# Side-chain swaps in a minibinder against a Mycobacteriales Activator of Hsp90 ATPase 1 family protein

Target sequence: MFEIERDRTAVELDMFMAASPETVWRALTEPDLMERWCARPVGLRAQVGSTFILEIPSDPPGEVSCEVVTADPARRFTHSYTDLRAARPMRWMVDFTLVPEGTGTRVLLVFSGFDIDDRQQAFARNAVERGWSRTLFPRLGAVVADLAG

Starting binder, 90 residues: MAVTQADIDELIRRSERLGGEFRQALELVRDDLDDPQAQKLFRLLEVLNENLDDEEAADALSVVAYDYAVYHSLDDFTPESLLRWVESRR

Folding the sequences together gives this model.
Amino acid sequence: MFEIERDRTAVELDMFMAASPETVWRALTEPDLMERWCARPVGLRAQVGSTFILEIPSDPPGEVSCEVVTADPARRFTHSYTDLRAARPMRWMVDFTLVPEGTGTRVLLVFSGFDIDDRQQAFARNAVERGWSRTLFPRLGAVVADLAG
Amino acid sequence: MAVTQADIDELIRRSERLGGEFRQALELVRDDLDDPQAQKLFRLLEVLNENLDDEEAADALSVVAYDYAVYHSLDDFTPESLLRWVESRR
């Protein structure tokens, strides 16, 4: 049962994708595919303890340091998220859970680690939620759809 | 002219249609009123309120918010560049 109220310390989103969990897994973990919906990952390996850098195509260019925390093929992919341009240390966590649903997959995203007692981090949390819901999550869905077609 | 507490109160009042996130942004300005970045944030928020519908303002706010909150720098923005960004998304 979905909660009526959002957890203000995290961004929680979900989307149905008409593709197998294995297909979604590819889009989340293969560098050439991730670049299509998110950013170019340098050093990405879906292996616990490995690190990678997301090169954000912005001006000036962004770099996000990530460490893989969970890598259960076709089930769950979790990594840390540290924006290296941040004025203060802010360490967040990105968690994808893949749940079979009919002939497709329900993809659950939890983006967490915001200190909402810090007014700036509460503000950042809202910005992250809007960017994911309006842009990144739909782009991931489009990449997955292309793979399945 | 430097932004005052009264300016912030007035914009909060005039921007009620934009909701709580917009108000949170104005409270961030109030927290650091002497900071040039906070002053710039206020002026950009004025532009959002005066020129954009609710959904456009929310989109623009999220972009400005991230840079202010995470990078503490709005150097990449002018009122004109922000409005052009919104137009490019239409």

The target was an Activator of Hsp90 ATPase 1 family protein from Mycobacteriales, possibly a single domain of it. Its site included a helical stretch, with Phe123, Ala127 and Val128 flanked by the positively charged Arg119, Arg130 and Arg134, and a strand-and-loop patch running from Tyr81 to Trp92. The binder faced this surface mainly with helices 2 and 4.

Every structure here was computed, and every verdict on binding came from a prediction rather than a measurement. Each mutant was made from, and compared with, the best design so far, called the reference.

## Tyr68→Gly

Tyr68, in binder helix 4, only grazed target Gln120. The predicted consequence of swapping it for glycine was greatly weakened binding.

The mutant could not be placed on the target with confidence. So small a contact hardly explained this; the ring may have supported the binder's own fold, or glycine may have loosened the helix.

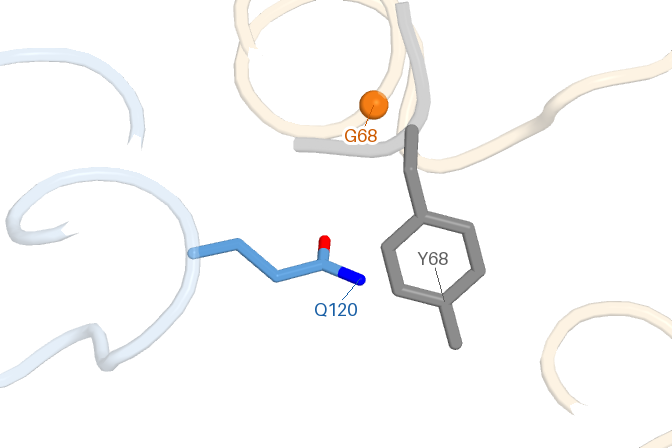
Tyr68→Gly beside target Gln120, with the old side chain in gray, the new residue in orange and the target in blue. Throughout, dashed lines are the polar contacts of just the one model drawn; the discussion ignores those that don't recur across predictions.

## Ala25→Glu and Val70→Ile

Ala25 in helix 2 rested on target Phe123. Val70 in helix 4 lay against target Asp83, Ala86 and Met90, with a backbone hydrogen bond to Ala87. The thing to know about this pair was that it weakened the modelled interaction.

The binder shifted, Glu25 formed a salt bridge with target Arg130, and Ile70 lost the Met90 and Ala87 contacts. Either a charge beside an aromatic ring or extra bulk against the loop could have disturbed the fit.

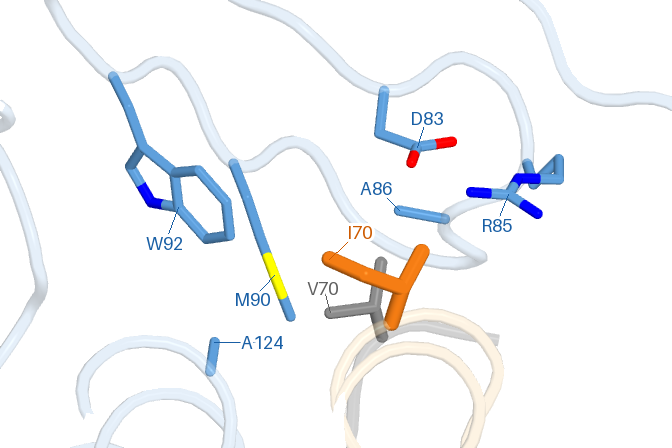
Val70→Ile with target Asp83, Arg85, Ala86 and Met90.

## Ala58→Leu and Tyr71→His

In helix 4, Ala58 touched target Arg130, while Tyr71 hydrogen-bonded to target Asp83 and Arg85. After these swaps, the predicted affinity was higher, and this mutant became the reference.

Leu58 lay against Arg130, and His71 touched both of the tyrosine's partners, keeping the bond to Asp83. Binder Asp76 gained a salt bridge to target Arg85. Leucine may have covered the arginine's hydrocarbon stem better, though neither swap was tested alone.

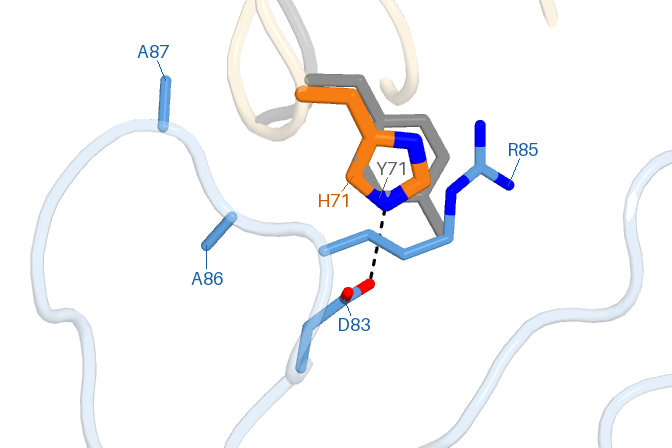
Tyr71→His with target Asp83, Arg85, Ala86 and Ala87.

## Leu58→Ala and Leu83→Ala

Leu58 leaned on target Arg130, whereas Leu83 in binder helix 5 had no lasting contact with the target. Shortening both resulted in weaker computed binding.

Ala58 scarcely reached Arg130, and Ala83 stayed out of the interface. This fitted a useful role for Leu58, but losing Leu83 might also have harmed the binder's internal packing.

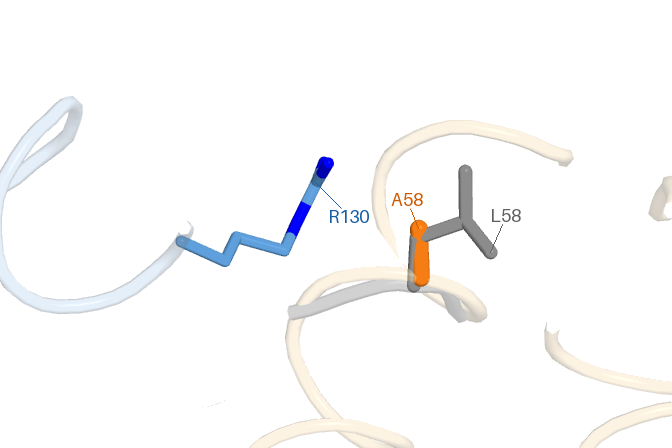
Leu58→Ala beside target Arg130.

## Glu21→Arg and Asp59→His

Glu21 in helix 2 brushed target Phe123 and Asn126, and binder Asp59 in helix 4 formed salt bridges with target Arg130 and Arg134. The main point about these swaps was that they greatly weakened the predicted interaction.

His59 hydrogen-bonded to Arg134, but both salt bridges were gone. Arg21 paired with target Glu129 while also sitting close to target Arg125 and Arg130. Removing two acids and adding a base probably suited this positive surface poorly.

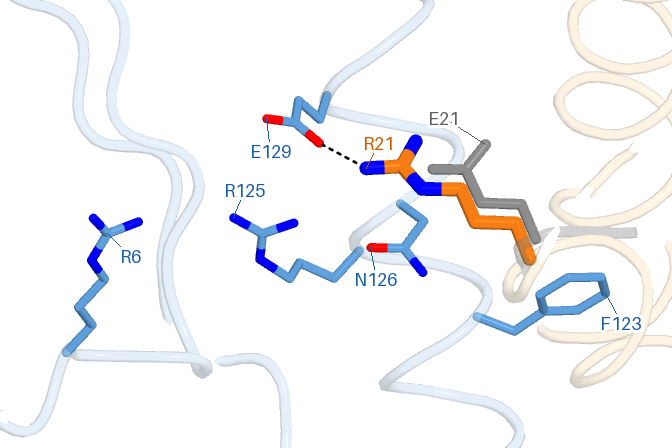
Glu21→Arg with target Phe123, Arg125, Asn126 and Glu129.

## Asp59→Gly and His71→Tyr

Binder Asp59 bridged target Arg130 and Arg134, and His71 hydrogen-bonded to target Asp83. After the swaps, the expected affinity was far lower.

Tyr71 bonded to target Asp83 and Arg85, but Gly59 made almost no contact. Binder Leu58 also came off Arg130, and Asp76 lost its salt bridge. Removal of Asp59 was the likelier cause, since the previous mutant shared it, although the tyrosine may have contributed.

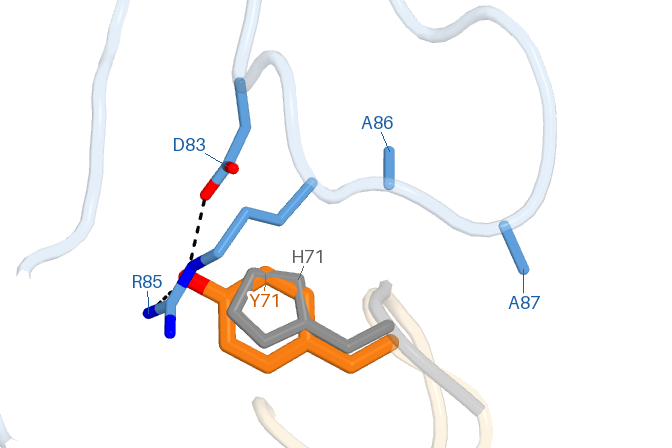
His71→Tyr with target Asp83, Arg85, Ala86 and Ala87.

## Tyr66→Phe and Asp76→Ser

Tyr66 in helix 4 sat against target Trp92 and Val128 and hydrogen-bonded to Asp83. Asp76, in a binder loop, paired with target Arg85. The modelled consequence was essentially preserved binding, and the reference stayed.

Phe66 lost the hydrogen bond but touched target Trp92, Ala124 and Ala127, while Ser76 bonded to the backbone of the target's Asp59. The ring seemed to matter more than its hydroxyl in this largely nonpolar patch, unless the swaps offset each other.

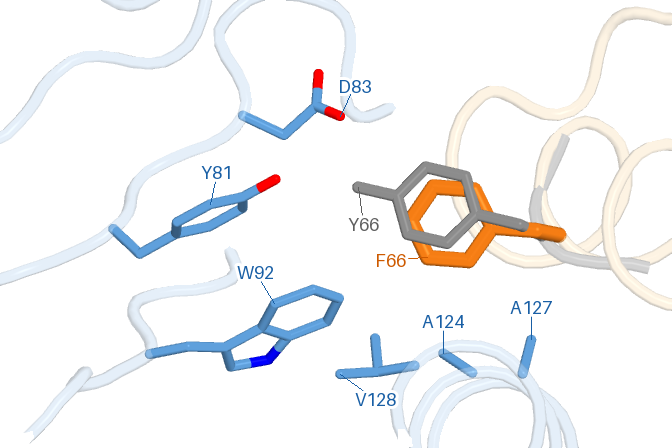
Tyr66→Phe with target Asp83, Trp92, Ala124, Ala127 and Val128.

## Leu28→Ala and Leu58→Ala

Leu28 in helix 2 spanned target Arg119, Gln120 and Phe123, and Leu58 met target Arg130. Together, the swaps weakened the computed interaction.

Both alanines still touched the target, but Ala28 no longer reached Gln120, and binder Ala25, Leu61 and Ala65 all lost contact with Phe123. The nonpolar cluster around that ring had apparently loosened, though the share due to each swap was unclear.

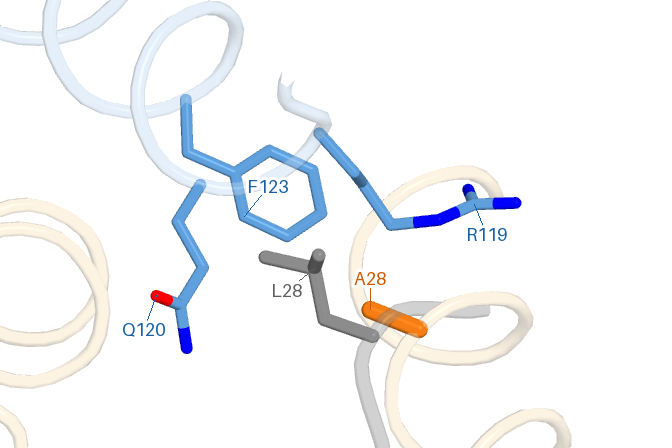
Leu28→Ala with target Arg119, Gln120 and Phe123.

## Glu55→Asp

Glu55 in helix 4 formed salt bridges with target Arg130 and Arg134. With aspartate there, the predicted affinity was about the same, and the swap was not kept.

Asp55 held Arg130 through a salt bridge and a backbone hydrogen bond but no longer paired with Arg134. A shorter acid with one partner appeared sufficient here.

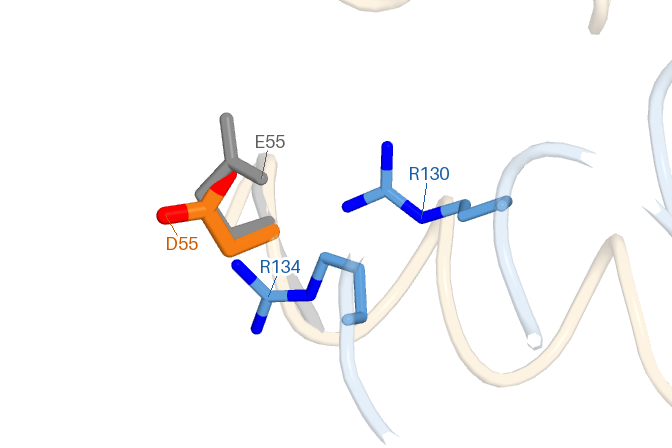
Glu55→Asp with target Arg130 and Arg134.

## Ala69→Tyr and Arg89→Gln

Ala69 in helix 4 touched target Gln120, and Arg89 in helix 5 skimmed target Thr135. The predicted consequence of swapping both was weakened binding.

Tyr69 reached target Gln120 and Phe123, while Gln89 had no stable partner. Binder Gln24 lost its hydrogen bond to target Asn126, and binder Leu58 and Leu61 lost their packing. The large ring may have wedged the surfaces apart.

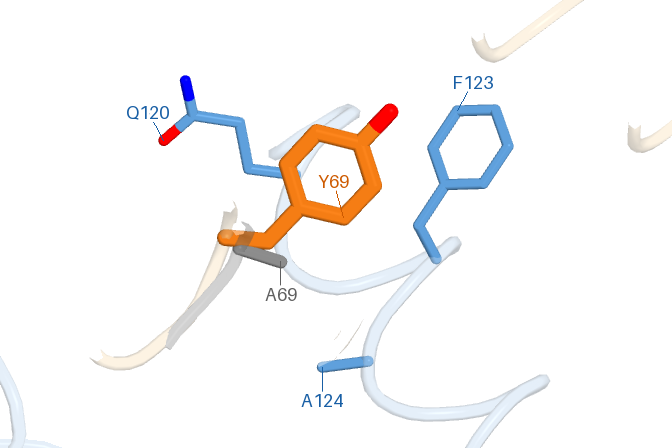
Ala69→Tyr with target Gln120, Phe123 and Ala124.

## Ala65→Phe and Asp76→Val

Ala65 in helix 4 lay against target Phe123, and Asp76 paired with target Arg85. The thing to know about these swaps was that they weakened the modelled interaction.

Phe65 still touched Phe123, but binder Leu61 lost that contact and Gln24 lost its hydrogen bond. Val76 traded the salt bridge for packing against the target's Asp59 and Pro60. Crowding at Phe123 was a plausible cause, though valine could not be cleared.

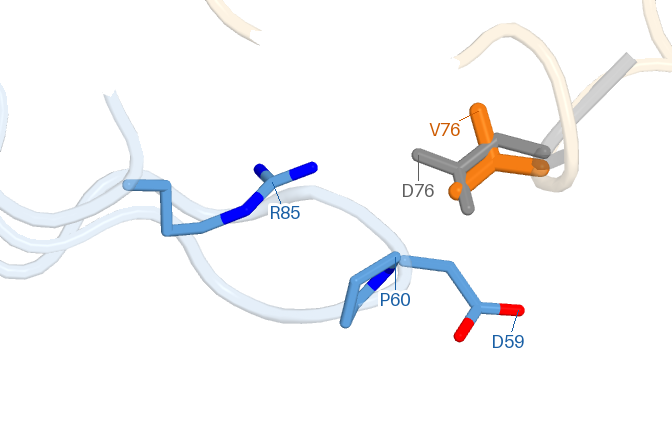
Asp76→Val with target Asp59, Pro60 and Arg85.

## Ala25→Asp and Leu58→Phe

Ala25 rested on target Phe123, and Leu58 on target Arg130. After these swaps, the computed affinity was much lower.

Phe58 stayed on Arg130, while Asp25 formed a salt bridge with it and a hydrogen bond with target Asn126. The binder shifted, and its Gln24 lost both Phe123 and Asn126. Both acids tried at position 25 thus came with a shift, suggesting that attraction to Arg130 drew helix 2 out of place. The bulk of Phe58 may have added to the cost.

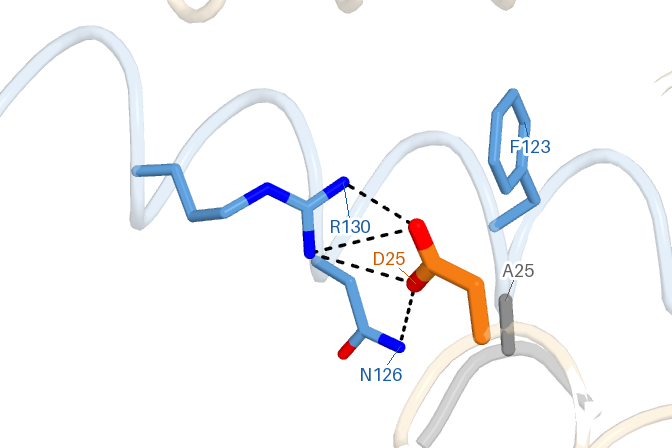
Ala25→Asp with target Phe123, Asn126 and Arg130, the old binder overlaid on the new pose.

## Arg89→Gln

Binder Arg89, in marginal contact with target Thr135, was now swapped alone. The result was about the same predicted binding, so the reference was retained.

Gln89 merely brushed target Arg139. This position seemed to contribute little, which pointed to Tyr69 as the cause of the loss when the two swaps had been combined.

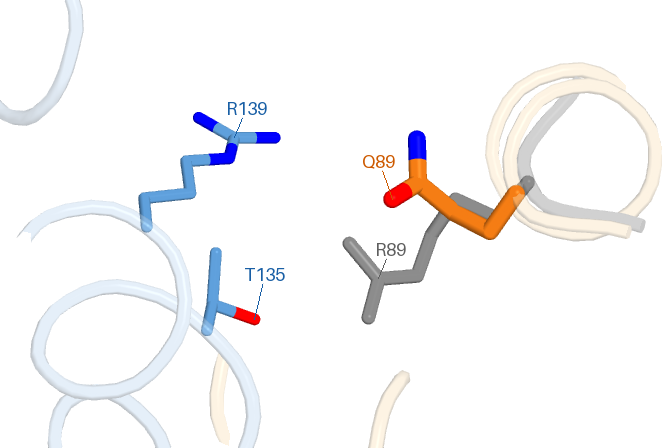
Arg89→Gln with target Thr135 and Arg139.

## Glu21→Asn and Asp76→Gly

Glu21 lightly touched target Phe123 and Asn126, and Asp76 held its salt bridge to target Arg85. This pair strengthened the modelled interaction, and both swaps entered the reference.

Asn21 remained at the fringe, and Gly76 only grazed the target's Asp59. Elsewhere, binder Tyr68 and Ala69 gained contact with target Phe123, and Ala69 also met target Ala124. The new residues' own contacts did not explain the gain; a more flexible loop may have let helix 4 settle closer.

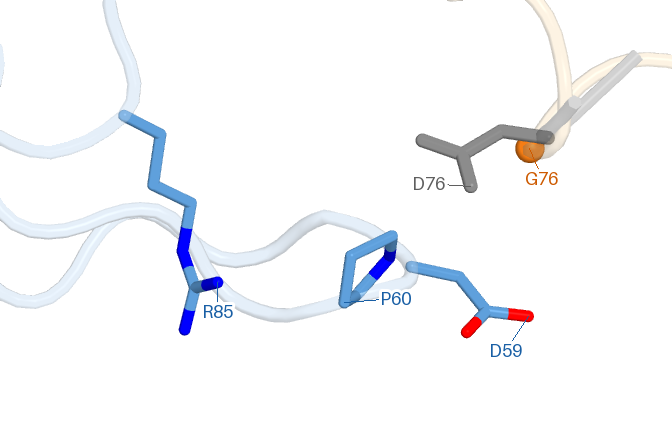
Asp76→Gly with target Asp59, Pro60 and Arg85.

## Ala25→Met and Tyr68→Met

Binder Ala25 and Tyr68 both lay against target Phe123 in the new reference. With methionine at each position, the expected affinity was lower.

Met25 kept that contact, but Met68 only skimmed target Gln120, and binder Ala65 and Ala69 came away from Phe123. New hydrogen bonds, from Tyr66 to target Tyr81 and from His72 to Gln120, evidently did not compensate. Extra bulk at 25 or the missing ring at 68 could have been responsible.

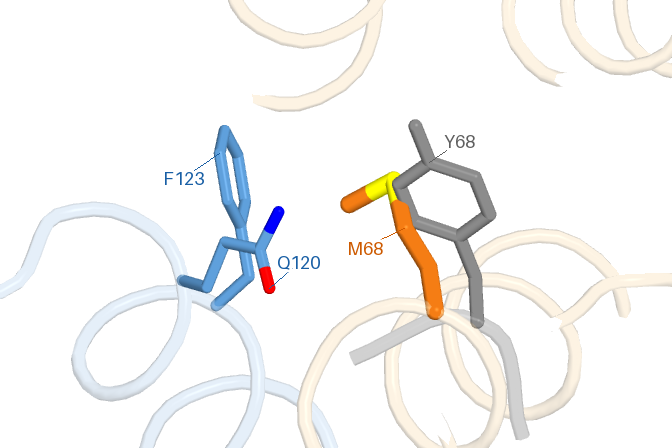
Tyr68→Met with target Gln120 and Phe123.

## Leu28→Phe and Asp31→Ser

In helix 2, Leu28 touched target Arg119 and Phe123, and Asp31 formed a salt bridge with Arg119. The computed consequence was roughly preserved binding, and neither swap was carried forward.

Phe28 kept both contacts and added target Gln120, while Ser31 hydrogen-bonded to Arg119. This end of the helix apparently had room for a ring, whose packing may have balanced the lost charge pair.

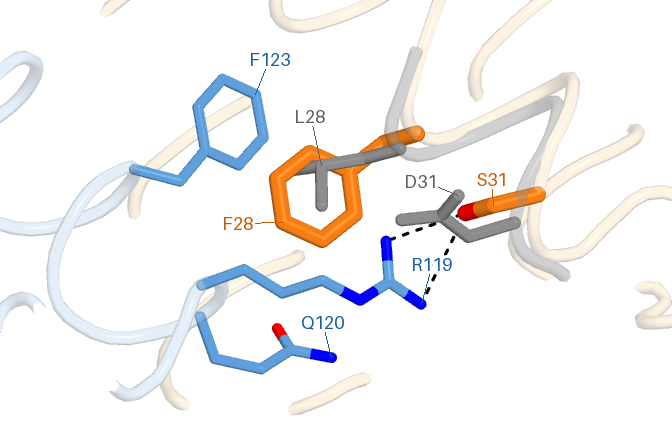
Leu28→Phe and Asp31→Ser with target Arg119, Gln120 and Phe123.

## Gln24→Trp and His72→Asp

Gln24 in helix 2 lay on target Phe123 and hydrogen-bonded to Asn126, while His72, in a binder loop, just reached target Ala87. The point to note was that these swaps weakened the predicted interaction.

Trp24 touched target Ala122 and Phe123, and Asp72 formed a salt bridge with target Arg88. Binder Asn21 took over the bond to Asn126, but Tyr68 left Phe123. Tryptophan may have fitted less well than the slimmer, polar glutamine, though the contacts gave no clear answer.

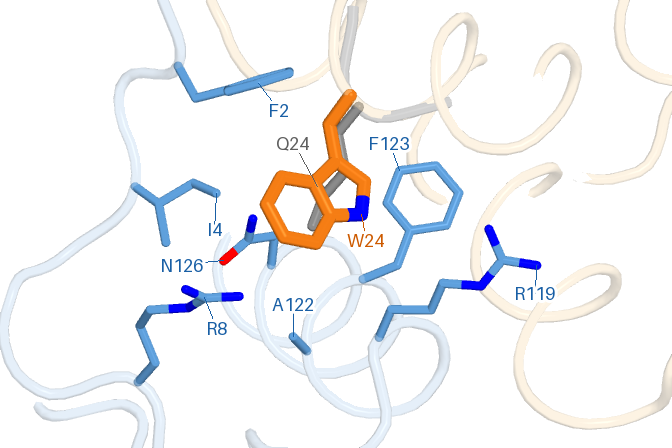
Gln24→Trp with target Arg119, Ala122, Phe123 and Asn126.

## Ala65→Gly

The methyl group of binder Ala65 sat against target Phe123. After its removal, the predicted affinity was higher, and the mutant became the reference.

Gly65 hardly touched the ring. Leu28 gained contact with target Gln120 and Asp31 packed against target Arg119, while binder Tyr68 and Ala69 left Phe123 and Ser62 left target Arg130. Extra room for Phe123 may have allowed better seating, consistent with the poorer mutant that carried Phe65.

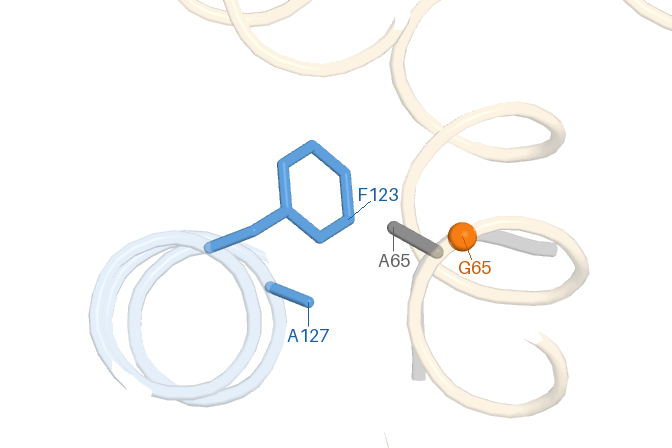
Ala65→Gly with target Phe123 and Ala127.

## Final design

The best design carried Glu21→Asn, Ala58→Leu, Ala65→Gly, Tyr71→His and Asp76→Gly. Its interface was modelled with confidence, and its predicted binding was far better than that of the starting binder.

Final sequence: MAVTQADIDELIRRSERLGGNFRQALELVRDDLDDPQAQKLFRLLEVLNENLDDEEALDALSVVGYDYAVHHSLDGFTPESLLRWVESRR

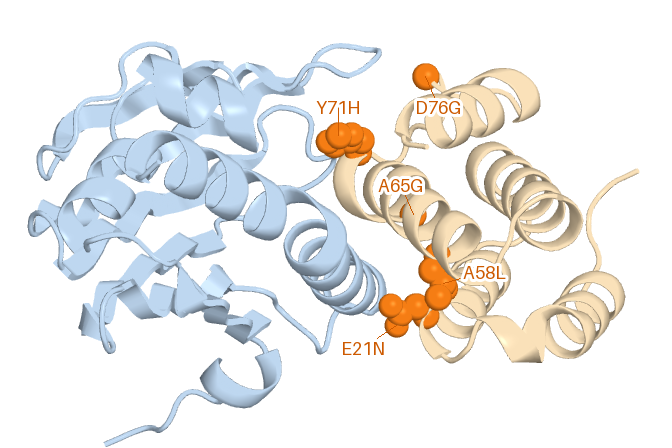
The final complex, with the target in pale blue, the binder in pale orange and the side chains that differ from the start as orange spheres.

## What this target wanted from a binder

The predictions favored a close but uncrowded fit around target Phe123. On the binder, this meant alanine at 25 and 69, glycine at 65, and larger nonpolar side chains at 28 (leucine or phenylalanine) and 61 (leucine, never varied). Gln24 added a hydrogen bond to target Asn126, and Tyr68 was best retained despite its sparse contacts.

Opposite target Arg130 and Arg134, they favored binder Asp59, either acid at 55 and leucine at 58. At the patch around target Asp83 and Trp92, they favored an aromatic ring at binder position 66, valine at 70 and histidine at 71. Salt bridges from binder positions 31 and 76 appeared dispensable, as did Arg89.

The predictions disfavored an acid at 25, bulk at 24, 25, 65 or 69, glycine at 68, and losing binder Asp59 or adding positive charge near the target's arginines. Most of these preferences came from paired swaps, so they were less certain than those from swaps made alone.